# Fitting an antibody to a charged helical face

How does an antibody grip a surface where opposite charges sit among greasy side chains? Covering the nonpolar patches can drive binding, but any charge buried along the way needs a partner to replace the water it loses. A ferredoxin from Gloeobacter poses this problem on a helical face beside its N-terminal loop.

The target sequence is: MDGSQPAGSVQDQMWRCIDLCLSAHHMCLATAMHRIELGGEAADLAQVRLLLDCAELCQTHANLMSRQSEFHVRVSPLCAEACNRAATACEMLKDDPQAQACAKACRLASESCEKMTYAGSALGATA

The starting antibody Fv is: VH: EVQLQQSGAELVKPGASVKLSCTASGFTDDYDYMHWVKQRPEQGLEWIGRIIPGVSFAKYDPKFQGKATITADTSSNTAYLQLSSLTSEDTAVYYCARDSPMAYWGQGTTLTVSS VL: DIVLTQSQKFMSTSVGDRVSVTCKASQNIGNDLAWYQQKPGQSPKALIYSASTRLSGVPDRFTGSGSGTDFTLTISNVQSEDLAEYFCQQSYGEPLTFGGGTKLEIK

The predicted pose of the binder on its target:
Amino acid sequence: MDGSQPAGSVQDQMWRCIDLCLSAHHMCLATAMHRIELGGEAADLAQVRLLLDCAELCQTHANLMSRQSEFHVRVSPLCAEACNRAATACEMLKDDPQAQACAKACRLASESCEKMTYAGSALGATA
Amino acid sequence: EVQLQQSGAELVKPGASVKLSCTASGFTDDYDYMHWVKQRPEQGLEWIGRIIPGVSFAKYDPKFQGKATITADTSSNTAYLQLSSLTSEDTAVYYCARDSPMAYWGQGTTLTVSS
Amino acid sequence: DIVLTQSQKFMSTSVGDRVSVTCKASQNIGNDLAWYQQKPGQSPKALIYSASTRLSGVPDRFTGSGSGTDFTLTISNVQSEDLAEYFCQQSYGEPLTFGGGTKLEIK
Repeated sequence: MDGSQPAGSVQDQMWRCIDLCLSAHHMCLATAMHRIELGGEAADLAQVRLLLDCAELCQTHANLMSRQSEFHVRVSPLCAEACNRAATACEMLKDDPQAQACAKACRLASESCEKMTYAGSALGATA
Repeated sequence: EVQLQQSGAELVKPGASVKLSCTASGFTDDYDYMHWVKQRPEQGLEWIGRIIPGVSFAKYDPKFQGKATITADTSSNTAYLQLSSLTSEDTAVYYCARDSPMAYWGQGTTLTVSS
Repeated sequence: DIVLTQSQKFMSTSVGDRVSVTCKASQNIGNDLAWYQQKPGQSPKALIYSASTRLSGVPDRFTGSGSGTDFTLTISNVQSEDLAEYFCQQSYGEPLTFGGGTKLEIK
């Protein structure tokens, strides 16, 4: 049991995931606009779209968790995937502090979303 | 093991601001919470808020909105609590605590607000 | 805010006794309750989380029980070093809140 819940209950993990997703949401929105302002290759349509999609999924996931919706478990892996891809897109702007901060927010959110997927699966098995 | 070392006692005048610090040693994870808690003898323990240091995402009890500002510097493993517009009601012991639940606590910082 | 009520502000006991500290939540919080010990002049120390899970290094004589709205910290075979104030704390909802505390005196 030590390894499954070292930092607290499922509710504690959910609050952390909510906060990380909200942070990633804000960073993705700000960074999408930042890339447009930079122009050129940074403003590539696919990259900007990815950030906007990630922001929307992060907000949706946070909302579902906040109201304890049963659907949060099904959204969690999708949110994690979007965050990982957004982080990769931001990491490519190596000397850009805004993009690097967004990448970190997205990586942490993705890790938390993955943990929520596992925690939901374990609770389902025991309930 | 995580240990939390808080800054020393403060004696300040009403209306001033103060910034208290809490430095973690040992293993820390940038996405673990750092909490700040206020203790007064007659009021017990009050949760001020918490931060996720890795993304500098802080949330507060509404009672402390505008009074408290929580920040973190991950390069030094230090979290900060800034209190503004100090009054006698801010005289208390302030603790930092890490994780959820609050498994690790600092030694506390005594703040005295006196004219 | 979720209010946690510890109805006994003071309790007195003797070494070797069994005592129970209670905590009542103003709404159902599942098992999202922790217990803390604060000895005189010291910072709080976490004992129990998730209502009944003991943290590493906490003696077996400390037992947490309950769910929903009614929670109990039981100290069996009380020792002189258990002189402390005991607080419950919930993390079900924000803001996080603490009970008012129960001061245990050892005679």

All structures and outcomes here come from a structure prediction model, so real binding may differ. Numbering runs sequentially along each chain. Antibody residues carry HC (heavy chain) or LC (light chain), and residues without a prefix belong to the target. Each trial modifies the current lead, the best design so far.

## The loops facing the helices

What happens when LC D32S, in CDR-L1, is paired with LC G93D, in CDR-L3? The variant is far less likely to bind, by the model. LC Asp32 normally hydrogen-bonds to Ser9 and rests against Gln11, while LC Gly93 only grazes Trp15. Serine may be too short, or aspartate too crowded, but the variant has no reliable placement and the two effects cannot be separated.

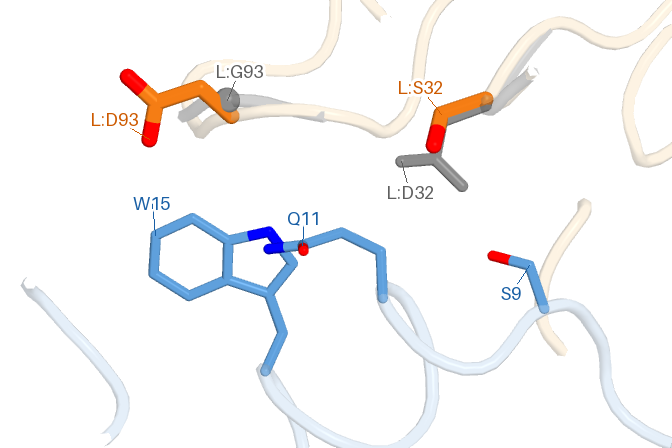
LC D32S and G93D overlaid on the earlier pose near Ser9, Gln11 and Trp15, with old side chains gray, new ones orange and target residues blue. Only one of the repeated predictions is pictured each time, with dashes for its possible hydrogen bonds; a bond that most other predictions lack is treated as absent in the text.

How does HC V55N fare in CDR-H2? Predicted binding is much weaker. HC Val55 nestles against Leu20, Ser23 and Ala105, whereas with asparagine the model cannot settle on a complex. A polar amide probably sheds water for little return on this mostly nonpolar patch.

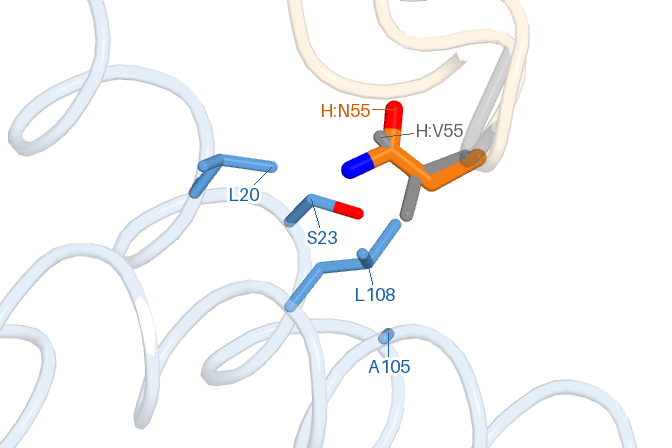
HC V55N overlaid on the earlier pose, with Leu20, Ser23, Ala105 and Leu108.

And HC F57K, further along that loop? It too is predicted to bind far more weakly. The ring of HC Phe57 lies across Asp19, Leu22 and Ser23. Lysine could in principle pair with Asp19, yet no convincing pose emerges, suggesting that broad packing matters more here than another charge.

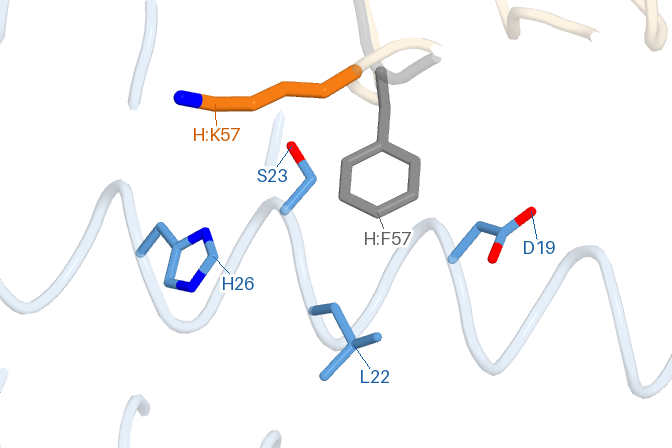
HC F57K overlaid on the earlier pose, with Asp19, Leu22, Ser23 and His26.

What does HC K59Y do at the end of CDR-H2? The modelled chance of binding drops sharply. HC Lys59 forms a salt bridge with Asp19, which neutral tyrosine cannot reproduce, and the variant's position on the target is uncertain. The positive charge may matter especially because acidic LC Glu94 also sits near Asp19.

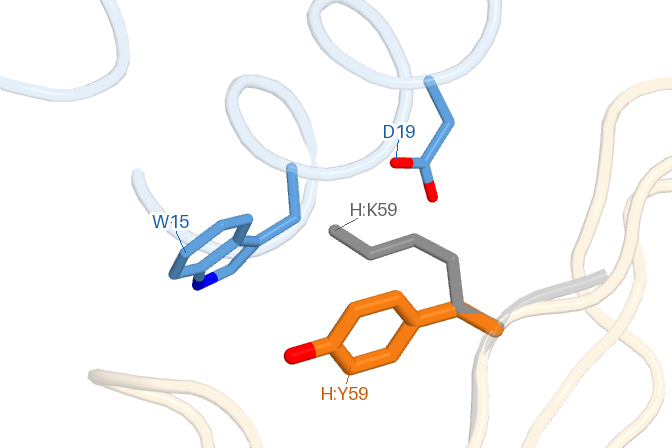
HC K59Y overlaid on the earlier pose, with Trp15 and Asp19.

## Beside the N-terminal loop

What comes of the framework substitution LC Y49F? The design is predicted to bind more weakly. LC Tyr49 leans on Gly8; phenylalanine keeps that contact and adds Pro6. Elsewhere, HC Arg50 gains a salt bridge to Asp19 and HC Tyr31 leaves Leu108. These mixed changes offer no clear explanation.

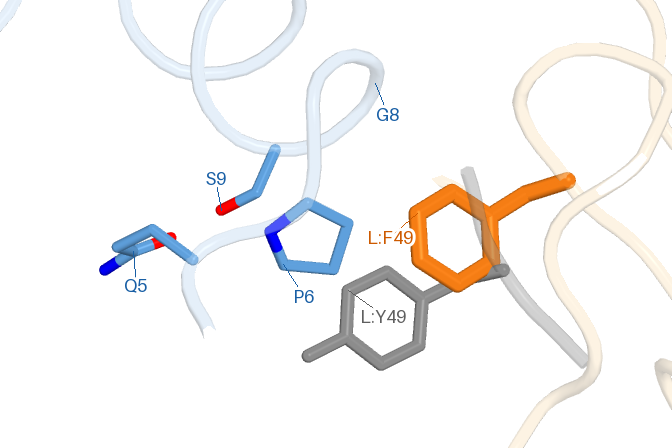
LC Y49F with Gln5, Pro6, Gly8 and Ser9.

How does CDR-H3 respond to HC P101F? By the model, binding becomes much less likely. HC Pro101 only brushes Gly8 and Asp12, yet its replacement leaves no dependable pose. Proline may hold the loop in shape, or phenylalanine may be too large. The starting design remains the current lead.

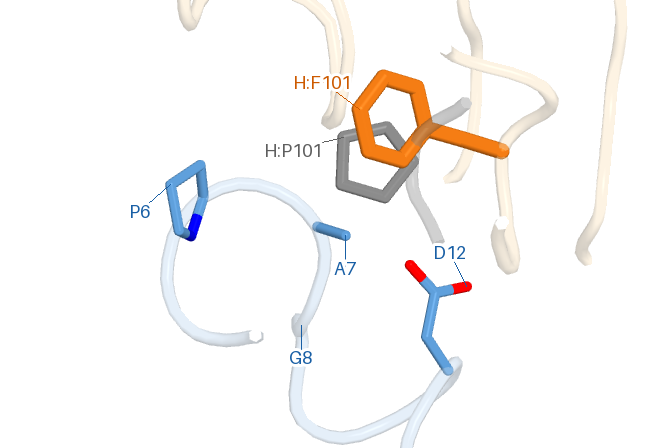
HC P101F with Pro6, Ala7, Gly8 and Asp12.

## Around the edges of the site

What does a single methyl group, HC G54A, do in CDR-H2? This design is predicted to bind more tightly and becomes the current lead. Like glycine, alanine hardly reaches Lys104 and Leu108, but its neighbours shift. HC Asp30 now meets Leu108 and HC Tyr31 meets Leu20, while HC Ile52 leaves Asp19 and HC Val55 leaves Leu20. Alanine may stiffen the loop, though the contacts alone do not explain the gain.

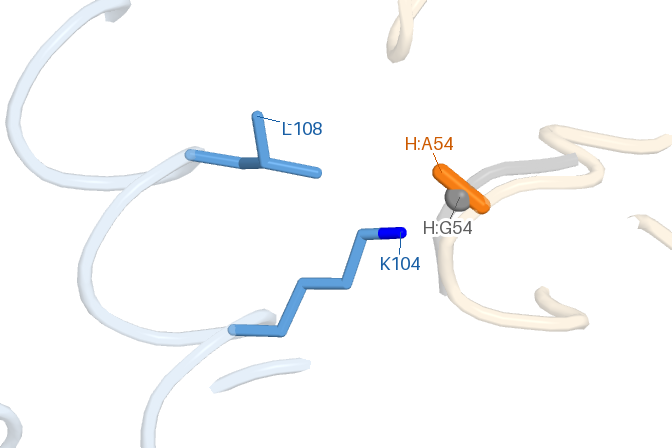
HC G54A with Lys104 and Leu108.

Back in the framework, what about LC Y49L? Predicted binding is essentially unchanged, and the substitution is not kept. Leucine gives up the Gly8 contact and finds no lasting replacement. Elsewhere, HC Asp32 gains a salt bridge to Arg16, LC Asp32 approaches the like charge of Asp12, and HC Asp30 leaves Leu108. The Gly8 contact looks dispensable, leaving the earlier phenylalanine result unexplained.

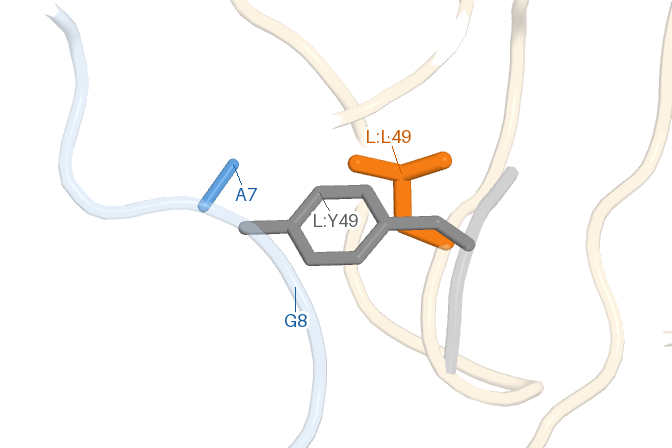
LC Y49L with Ala7 and Gly8.

What follows from combining HC D99Y in CDR-H3 with LC Y92H in CDR-L3? The pair is more likely to bind, by the model, and both substitutions enter the current lead. Where HC Asp99 only skims Arg16, tyrosine lies along Ser4, Gln5 and Pro6 and hydrogen-bonds to the Gly3 backbone. HC Val2 and HC Phe27 also meet the target's N-terminus. LC His92 makes only glancing contacts, losing the backbone hydrogen bond that LC Tyr92 makes to Trp15. Engaging the N-terminal loop plausibly outweighs that loss, but this trial cannot divide the credit.

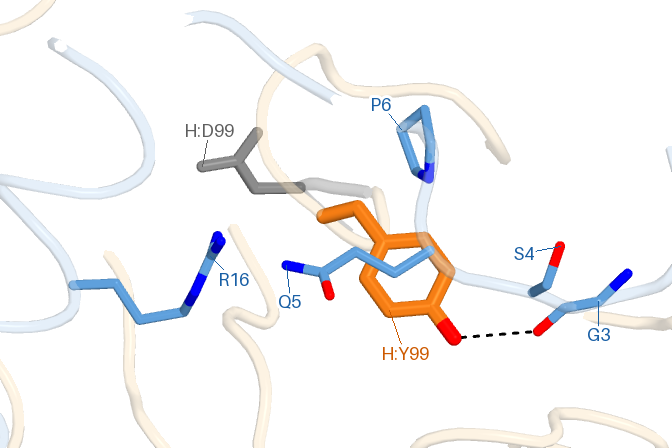
HC D99Y with Gly3, Ser4, Gln5, Pro6 and Arg16.

What is the effect of HC Y31D in CDR-H1? Tighter binding is predicted, so it is carried forward. HC Tyr31 rests on Leu108 and hydrogen-bonds to Lys115. Aspartate keeps the Leu108 contact and trades Lys115 for a salt bridge and a backbone hydrogen bond with Arg16. That pairing apparently outweighs sitting near negatively charged Glu111.

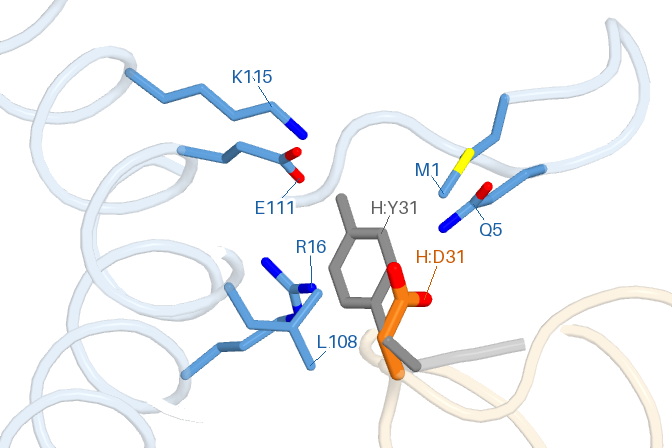
HC Y31D with Arg16, Leu108, Glu111 and Lys115.

How does a nonpolar side chain, HC D31I, compare? It is predicted to bind more weakly, so aspartate stays. Isoleucine still covers Leu108 and removes the repulsion from Glu111, but forfeits both bonds to Arg16. Since all three residues tried here touch Leu108, pairing with Arg16 is probably what sets aspartate apart.

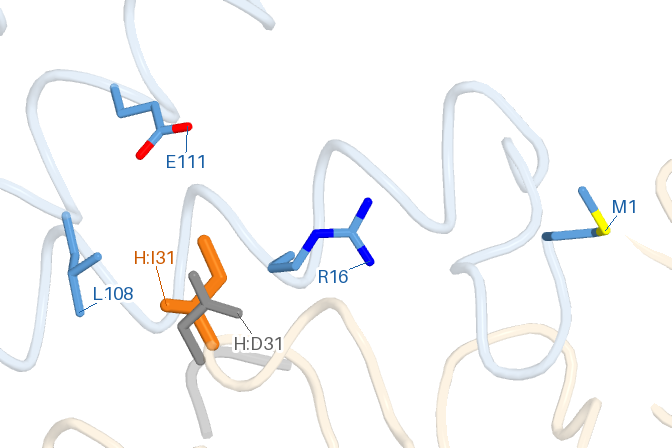
HC D31I with Arg16, Leu108 and Glu111.

## CDR-H3 and the surrounding loops

What happens with HC Y99Q and, in CDR-L3, LC E94M? The model rates binding as less likely. Glutamine scarcely reaches Gln5, where HC Tyr99 covers both Gln5 and Pro6, and HC Ala103 also loses Pro6. LC Met94 keeps the glutamate's contact with Trp15 without its repulsion from Asp19. Lost loop packing is a plausible cause, although neither substitution is tested alone.

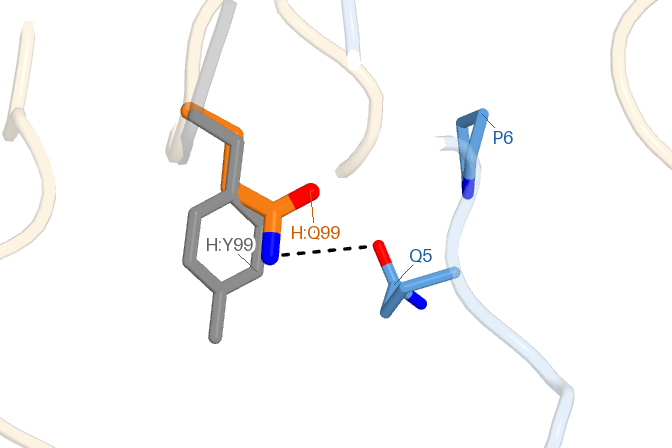
HC Y99Q with Gln5 and Pro6.

What about two larger side chains in CDR-H3, HC Y99W and HC S100H? Together they are predicted to bind more weakly. Tryptophan adds Ser4 to the Gln5 and Pro6 contacts, and histidine adds a hydrogen bond to serine's packing on Asp12. The richer contacts do not explain the decline, though the extra bulk could strain the loop.

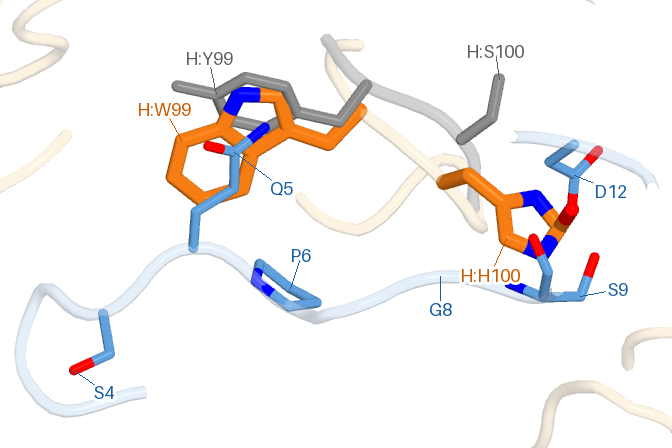
HC Y99W and S100H with Ser4, Gln5, Pro6 and Asp12.

How does HC I52R play out in CDR-H2? The design is far less likely to bind, by the model. HC Ile52 sits against Leu20, while the arginine variant cannot be placed with confidence. A long, charged side chain probably fits poorly on this greasy spot, even with Asp19 nearby.

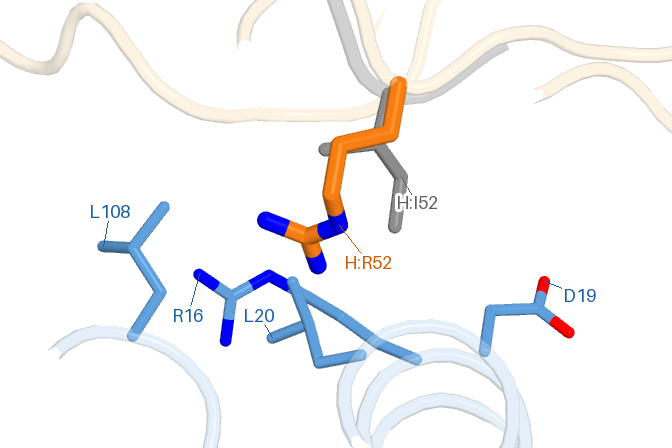
HC I52R overlaid on the earlier pose, with Arg16, Asp19, Leu20 and Leu108.

What does restoring the original residue with HC Y99D do? Predicted binding weakens, and tyrosine is retained. Aspartate loses Gln5 and Pro6 and holds no steady contact of its own. HC Asp31 also loses its bonds to Arg16, and HC Asp32 its hydrogen bond to Gln5. This single substitution shows that tyrosine contributes in the current lead, perhaps by steadying the target's loop and the polar network beside it.

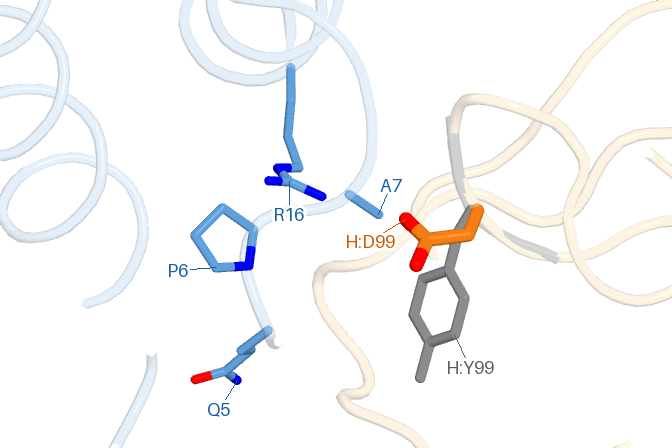
HC Y99D with Gln5, Pro6, Ala7 and Arg16.

## What this target wants

The best design carries HC Y31D, HC G54A, HC D99Y and LC Y92H. It has a confidently modelled interface and is predicted to bind far more tightly than the starting antibody.

Its sequence is: VH: EVQLQQSGAELVKPGASVKLSCTASGFTDDDDYMHWVKQRPEQGLEWIGRIIPAVSFAKYDPKFQGKATITADTSSNTAYLQLSSLTSEDTAVYYCARYSPMAYWGQGTTLTVSS VL: DIVLTQSQKFMSTSVGDRVSVTCKASQNIGNDLAWYQQKPGQSPKALIYSASTRLSGVPDRFTGSGSGTDFTLTISNVQSEDLAEYFCQQSHGEPLTFGGGTKLEIK

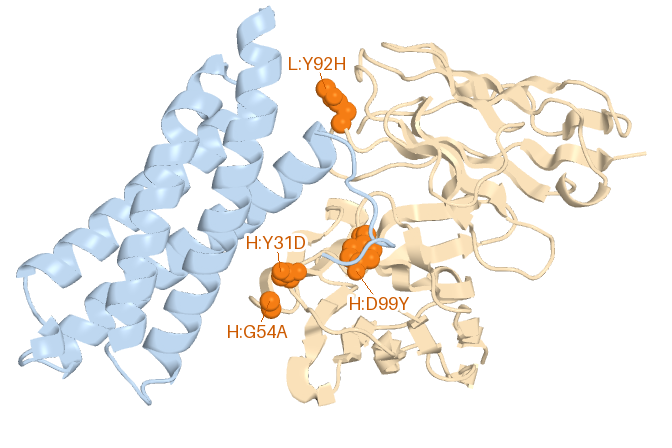
The final complex, with the target pale blue, the antibody pale orange and substituted side chains as orange spheres.

The predictions favor matched charges around a nonpolar centre. HC Asp31 and HC Asp32 pair with Arg16, HC Asp30 with Lys104, and HC Lys59 with Asp19, which HC Tyr33 also hydrogen-bonds. Between them, HC Ile52, HC Val55 and HC Phe57 cover the patch formed by Leu20, Leu22, Ser23 and Ala105, with alanine preferred to glycine at HC 54. At the N-terminal loop, the model favors HC Tyr99 against Gln5 and Pro6, with HC Pro101 left in place. LC Ser91, untested here, hydrogen-bonds to Asp12 and Trp15.

The predictions argue against polar or charged replacements on the nonpolar patch, giving up the salt bridges at HC 31 and HC 59, and adding bulk to CDR-H3 beyond HC Tyr99, even when it brings more contacts.